User: What is the target, and where does the binder sit?

Reply: The target is a histidine kinase from Geobacteraceae, possibly just one domain of it. The site is a largely hydrophobic helical face with neighbouring loops and a charged rim.

User: Here are the starting sequences.

Target: MGRTEGEHALKDPKNITRSRLLIAEDDPMLRQIMGIILRRDNYDIDFAENGQVAVEMWEKGGYDLILMDVQMPWLNGLNATAAIREKEHSHGGHTPIIAMTAHSLQEDRQRCLAAGMDACLSKPLDLKESRQVIQEMLYQAKVEEEIG

Binder, a 64-residue minibinder: MTREERLAALEEELERKLQQLIVEYRRLRREFSGDSKAFKALVKVYREQARAYEKLLDKYDRAR

Backbone model:
Amino acid sequence: MGRTEGEHALKDPKNITRSRLLIAEDDPMLRQIMGIILRRDNYDIDFAENGQVAVEMWEKGGYDLILMDVQMPWLNGLNATAAIREKEHSHGGHTPIIAMTAHSLQEDRQRCLAAGMDACLSKPLDLKESRQVIQEMLYQAKVEEEIG
Amino acid sequence: MTREERLAALEEELERKLQQLIVEYRRLRREFSGDSKAFKALVKVYREQARAYEKLLDKYDRAR
Repeated sequence: MGRTEGEHALKDPKNITRSRLLIAEDDPMLRQIMGIILRRDNYDIDFAENGQVAVEMWEKGGYDLILMDVQMPWLNGLNATAAIREKEHSHGGHTPIIAMTAHSLQEDRQRCLAAGMDACLSKPLDLKESRQVIQEMLYQAKVEEEIG
Repeated sequence: MTREERLAALEEELERKLQQLIVEYRRLRREFSGDSKAFKALVKVYREQARAYEKLLDKYDRAR
């Protein structure tokens, strides 16, 4: 069933190149729809119901990209992103993080970027745009790894 | 129409329907303010619709 915690054993992503996504979203309807659409793009997807679970799952490792809802209960997406970036500063690496936010004003975008997010998507999500942005960020992250 | 073209057209239709569902769900969520019995019943209906789309998608994957 749809387990939202990191109970899945970390899998070795050998020559099968399915990217692993973590989607942090507290609304079960949005989690379900995103899962349906993104599985068409051949991604492995795990879900986190809040920011604290998202940080814990990311810390266990193996995600190529995070979709992070900014307005979640408990630990919001800005604070979860800041926690991830702080740990990356200490241990290296940079996981792409896309904000999902209900506010599309310039100031809200700047707050997301200041917290360490790499891109922003406005709610309600445009599914085609979201799929394109995810694909572009995964491609760019792979190129940067190869160059160093 | 080739099999690949028919599959692509149906995937586009599913994406369009899911896109409509996201927009309608957000509007209704705001309109009902979150906690009414009617809102909870509507959420249940929308989750059932999403599962139906997921099952249709699974049938396509098996038909590949």

How do they fit together?

Reply: The binder lays two helices across target Met29, Ile33, Ile36, Ile37 and Leu127. Its first helix also follows the target loop from Lys123 to Asp126, while target Asp27, Arg40, Lys128 and Arg131 line the edges. All structures and binding effects here are a model's predictions, presumably reasonable but not measured.

User: What happens when the binder takes the replacements R26D and G34N?

Reply: Predicted binding is stronger, and this mutant becomes the current lead. In the first helix, Arg26 lies against target Lys123 and Pro124, whereas Asp26 touches only the proline, which binder Val23 now reaches too. Removing a positive charge beside the lysine may help, although binder Arg29 now sits near it. Loop position 34 makes no steady contact either way, and the replacements' effects cannot be separated.

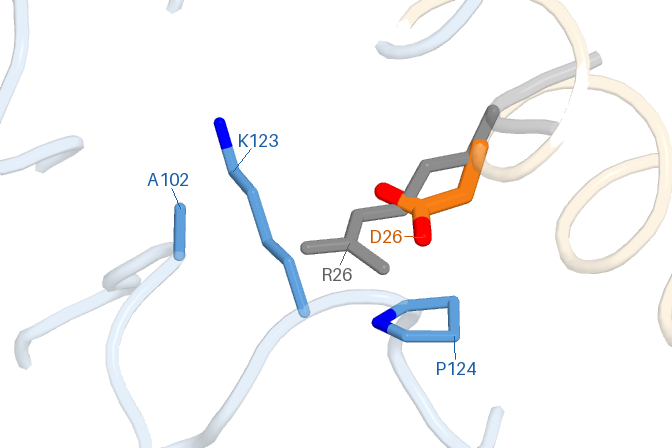
R26D near target Lys123 and Pro124, with the old side chain gray, the new one orange and target residues blue. Dashes in these pictures mark polar contacts in a single prediction; the text follows the consensus of the predictions, so the two can differ.

User: What about L18Q with D26E on that lead?

Reply: Predicted binding is much weaker. Leu18, in the first helix, covers target Ile33, Ile36 and Ile37, but Gln18 keeps only Ile37. A polar amide probably suits this greasy patch poorly. Glu26 adds contacts with target Leu30 and Lys123, and may share responsibility.

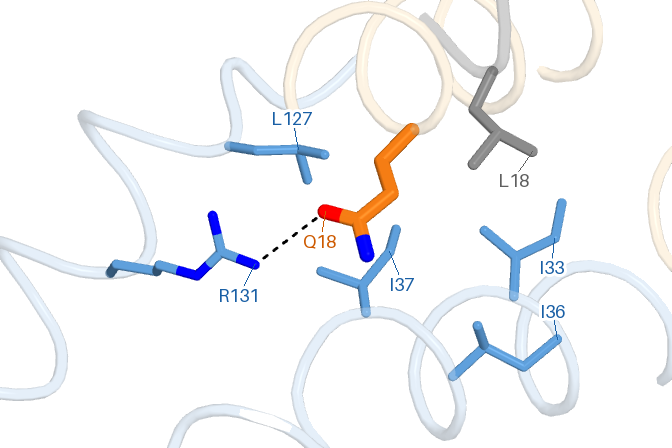
L18Q beside target Ile33, Ile36 and Ile37.

User: And Q19M with L21V?

Reply: This pair also gives far weaker predicted binding. Binder Gln19 hydrogen-bonds to the backbone of target Leu125 and Leu127, which methionine's side chain cannot do, though it still touches both. Nearby, the shorter Val21 keeps target Ile33 but loses Met29. Either loss could matter.

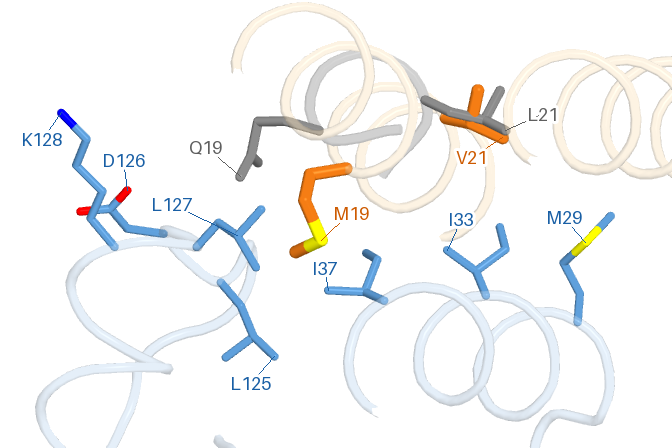
Q19M and L21V with target Met29, Ile33, Leu125 and Leu127.

User: How does E12Q with Y25W fare?

Reply: Predicted binding is about the same, so the lead stays. Like the tyrosine, Trp25 hydrogen-bonds to target Asp27 and rests against Met29, though it loses Leu30. Either ring seems to serve. Binder Glu12 only grazes target Lys128, so Gln12 gives up little.

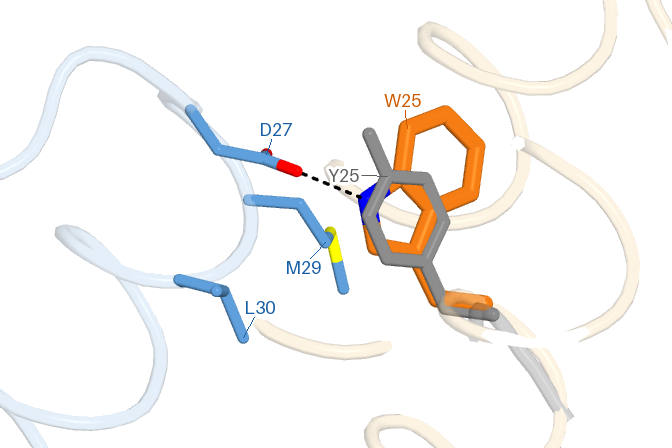
Y25W beside target Asp27, Met29 and Leu30.

User: What do E12D and I22G do?

Reply: They weaken predicted binding. Binder Ile22 nestles among target Ile33, Pro124 and Leu127, while glycine leaves that space nearly empty and may loosen the helix. Binder Gln19 also loses its hydrogen bond to target Leu127. Asp12 forfeits only a marginal contact, making glycine the likelier cause.

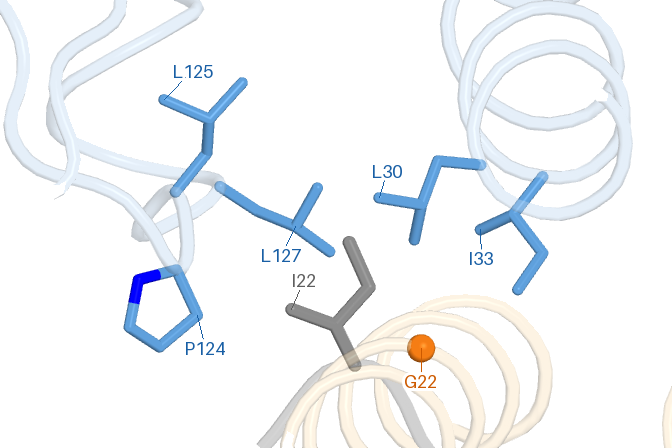
I22G among target Leu30, Ile33, Pro124 and Leu127.

User: What about Y25R with L57A?

Reply: Predicted binding is far weaker, and the binder cannot be placed reliably, so its new contacts are unknown. The mutant gives up the ring lying over target Asp27, Met29 and Leu30, along with the second-helix leucine against target Arg40. Both losses could contribute.

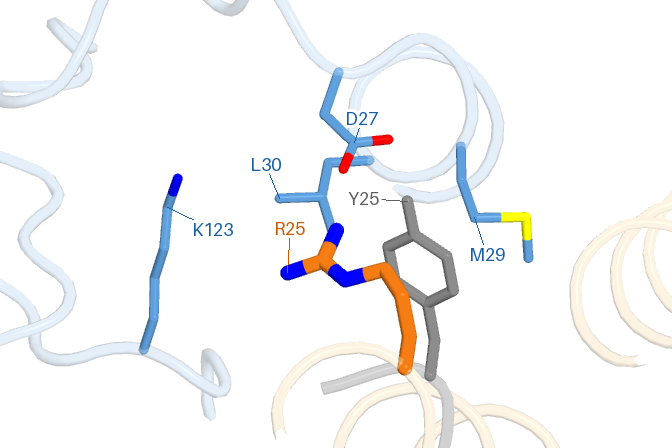
Y25R, laid onto the earlier design's pose, near target Asp27, Met29 and Leu30.

User: And Q19N with L57F?

Reply: There is no real change in predicted binding. Asn19 preserves the hydrogen bonds to the backbone of target Leu125 and Leu127, suggesting that the amide matters more than its reach. Phe57 keeps target Arg40 and adds Ile36, without evident benefit.

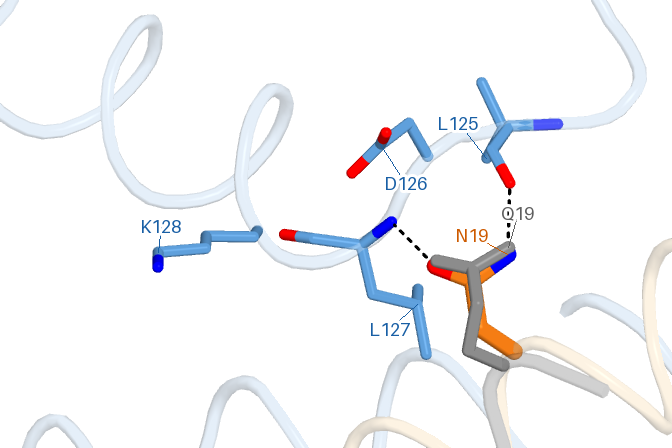
Q19N along target Leu125, Asp126 and Leu127.

User: How about Y46W and R47Q, in the second helix?

Reply: Predicted binding comes out weaker. Binder Arg47 touches target Pro28 and Met29 and hydrogen-bonds to Gln32, whereas Gln47 retains only Met29. Trp46 meets that methionine as the tyrosine does, so the lost arginine contacts are the more visible explanation.

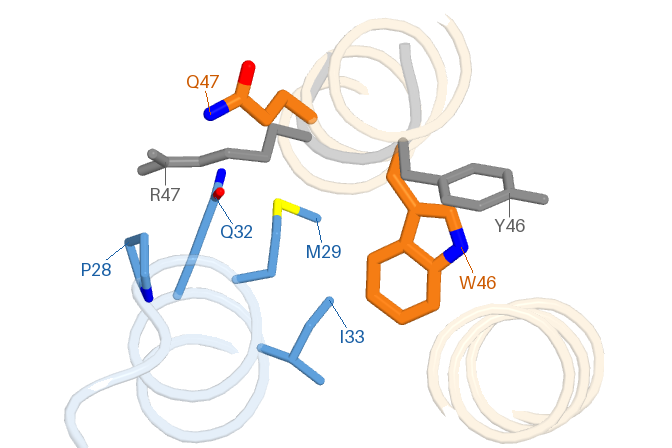
Y46W and R47Q beside target Pro28, Met29 and Gln32.

User: What does Y25W do alongside D26T?

Reply: Predicted binding holds roughly steady. Trp25 again keeps the hydrogen bond to target Asp27, and Thr26 touches target Lys123 as well as Pro124. A negative charge at binder position 26 appears dispensable.

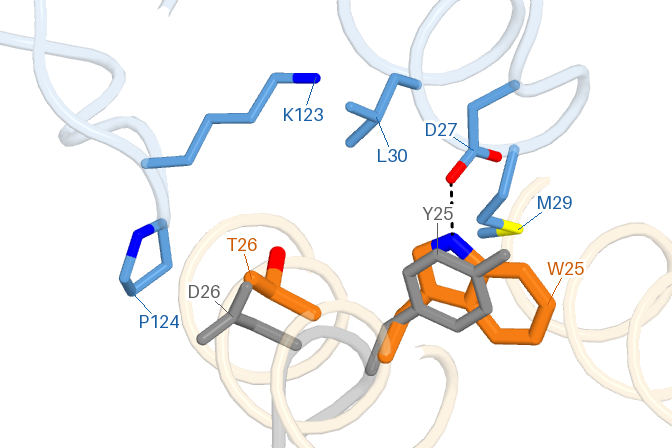
Y25W and D26T with target Asp27, Met29, Lys123 and Pro124.

User: And L18M with I22V?

Reply: The mutant has weaker predicted binding. Met18 touches the same target isoleucines as leucine, and Val22 still meets target Ile33, Pro124 and Leu127, so the contacts do not explain it. A flexible methionine or smaller valine may simply fit less snugly.

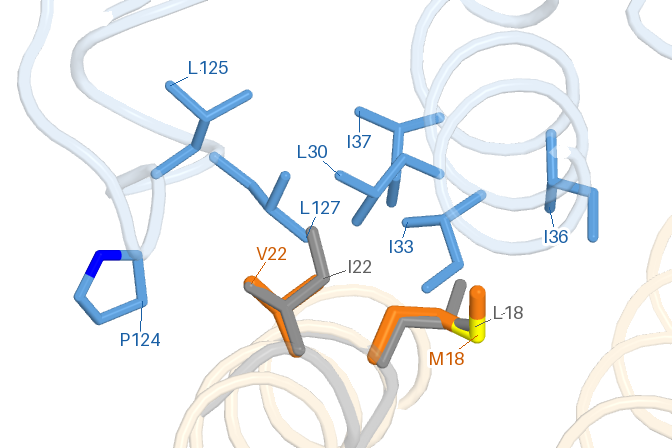
L18M and I22V against target Ile33, Ile36, Ile37 and Leu127.

User: What comes of E12Y and A50L?

Reply: Predicted binding is essentially unchanged. In the second helix, Leu50 presses against target Gln32, Ile33 and Ile36, which alanine only brushes. However, binder Leu18 loses target Ile33 and binder Ile22 loses target Pro124, perhaps offsetting that gain. Tyr12 finds no steady partner.

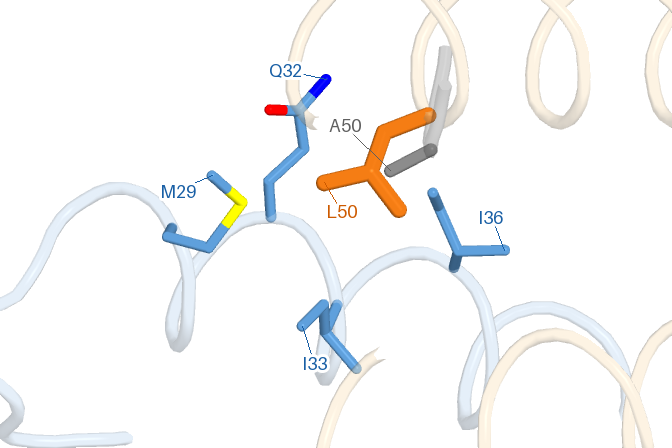
A50L facing target Gln32, Ile33 and Ile36.

User: What about Q19L with D26F?

Reply: Predicted binding becomes much weaker. Leu19 loses the backbone hydrogen bonds and only skims target Leu125, while Phe26 trades target Pro124 for Leu30 and Lys123. The phenylalanine may contribute, but the result echoes the Q19M mutant, suggesting that this target loop needs a polar partner.

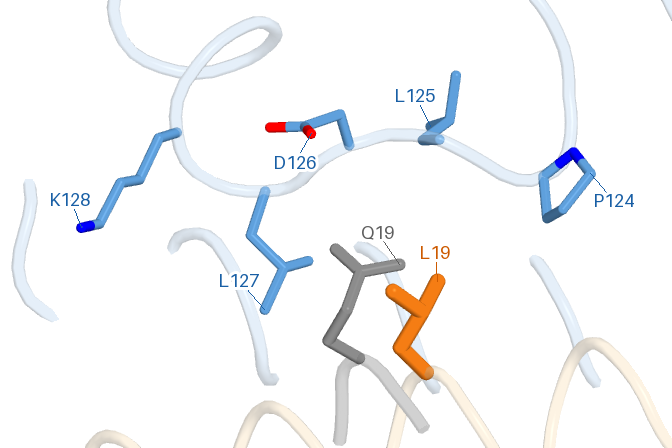
Q19L beside target Leu125, Asp126 and Leu127.

User: And I22L with D26H?

Reply: These leave predicted binding about level. Leu22 keeps target Ile33 and Leu127, exchanging Pro124 for Leu30 and Leu125, so the hydrophobic space seems to stay filled. His26 touches target Lys123 as well as Pro124.

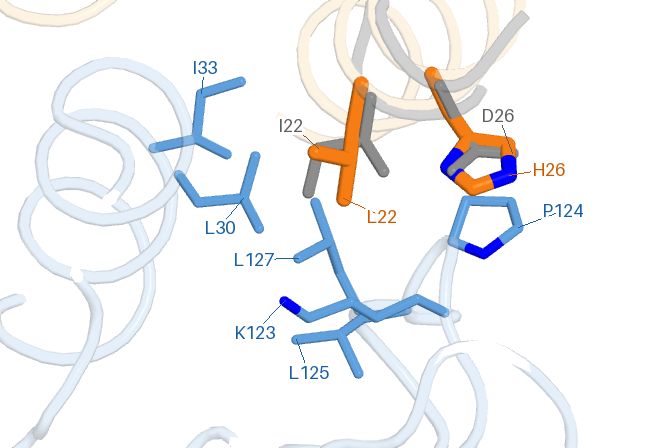
I22L and D26H with target Leu30, Ile33, Lys123, Pro124 and Leu125.

User: How does Y25W fare with V43L?

Reply: Predicted binding is stronger, making this the current lead. Val43, in the second helix, has no steady target contact, but the longer Leu43 reaches target Pro28 and Met29. Trp25 keeps its hydrogen bond to target Asp27. Since earlier Y25W mutants show no gain, the leucine's added hydrophobic contact is the likelier source, though it is never tested alone.

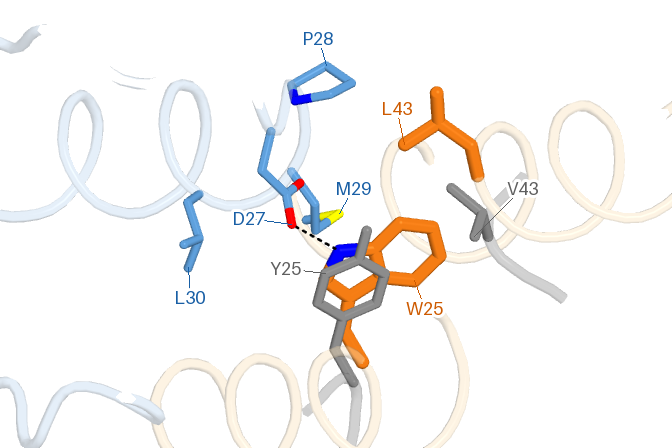
Y25W and V43L around target Asp27, Pro28 and Met29.

User: What do L43M and R47A do to that lead?

Reply: Together they give weaker predicted binding. Met43 keeps target Pro28 but loses Met29. Ala47 retains a backbone hydrogen bond with target Gln32, but lacks the arginine's side-chain bond and close fit there. Both plausibly loosen this end of the interface.

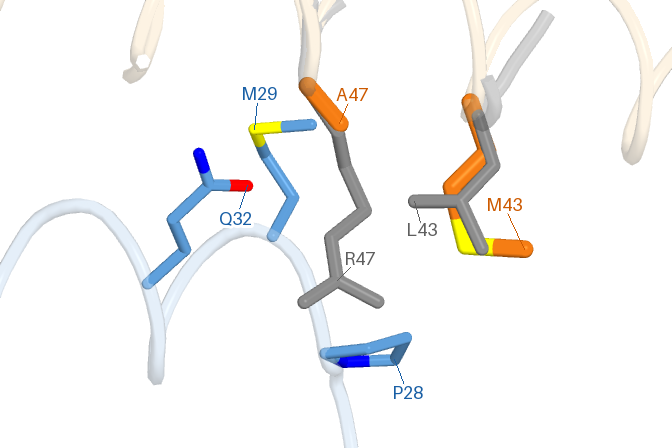
L43M and R47A beside target Pro28, Met29 and Gln32.

User: And I22V with Y46D?

Reply: Predicted binding is weaker by a wide margin. Val22 loses target Leu30 and gains Leu125. Asp46, like the tyrosine, only grazes target Met29, yet binder Leu43 loses its hold on target Pro28 and Met29. The tyrosine may support that region indirectly, although valine could also cost something.

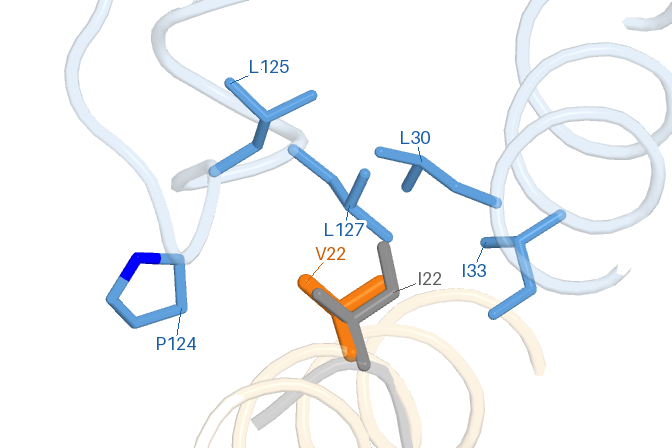
I22V among target Leu30, Ile33, Pro124, Leu125 and Leu127.

User: What about I22L with Y60L?

Reply: The result is stronger predicted binding, and this mutant becomes the current lead. Leu22 keeps target Leu30, Ile33 and Leu127 while swapping Pro124 for Leu125. Position 60, late in the second helix, has no steady target contact either way. Given the level result for I22L with D26H, the contacts do not settle which replacement helps.

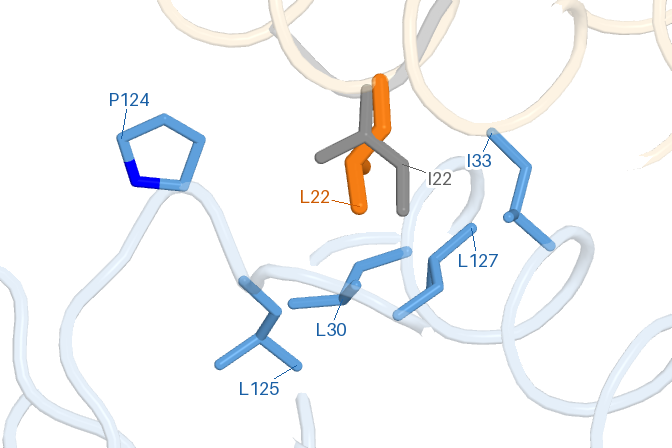
I22L among target Leu30, Ile33, Pro124, Leu125 and Leu127.

User: Which design is best overall?

Reply: That last mutant, which carries I22L, Y25W, R26D, G34N, V43L and Y60L. Its predicted binding is much stronger than the starting design's, and its interface is modelled with confidence.

Final binder: MTREERLAALEEELERKLQQLLVEWDRLRREFSNDSKAFKALLKVYREQARAYEKLLDKLDRAR

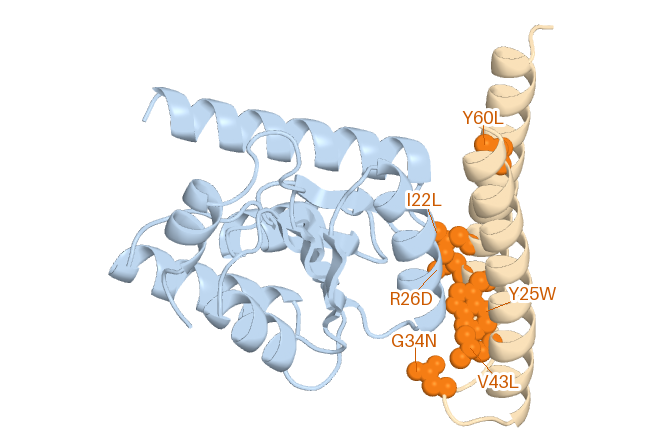
The final complex, with the target pale blue, the binder pale orange and side chains that differ from the start as orange spheres.

User: So what does this target want from a binder?

Reply: The predictions favor a hydrophobic centre with precisely placed polar contacts, though paired replacements make each assignment an inference. Binder Leu18 covers target Ile33, Ile36 and Ile37, and leucine or isoleucine at binder position 22 fills the space beside target Leu127. Position 19 favors an amide, glutamine or asparagine, bonding to the backbone of target Leu125 and Leu127. Position 25 favors an aromatic ring that can hydrogen-bond to target Asp27.

On the second helix, the predictions favor Leu43 against target Pro28 and Met29, Tyr46 alongside, and Arg47 reaching target Gln32. Binder Glu11, Glu15 and Asp61 pair with the target's rim arginines, but their importance is untested. Binder position 12 is permissive, and position 26 accepts aspartate, threonine or histidine.

The predictions argue against a polar residue at binder position 18, a hydrophobic one at 19, a small one at 22, losing the ring at 25, aspartate at 46, or shortening Arg47.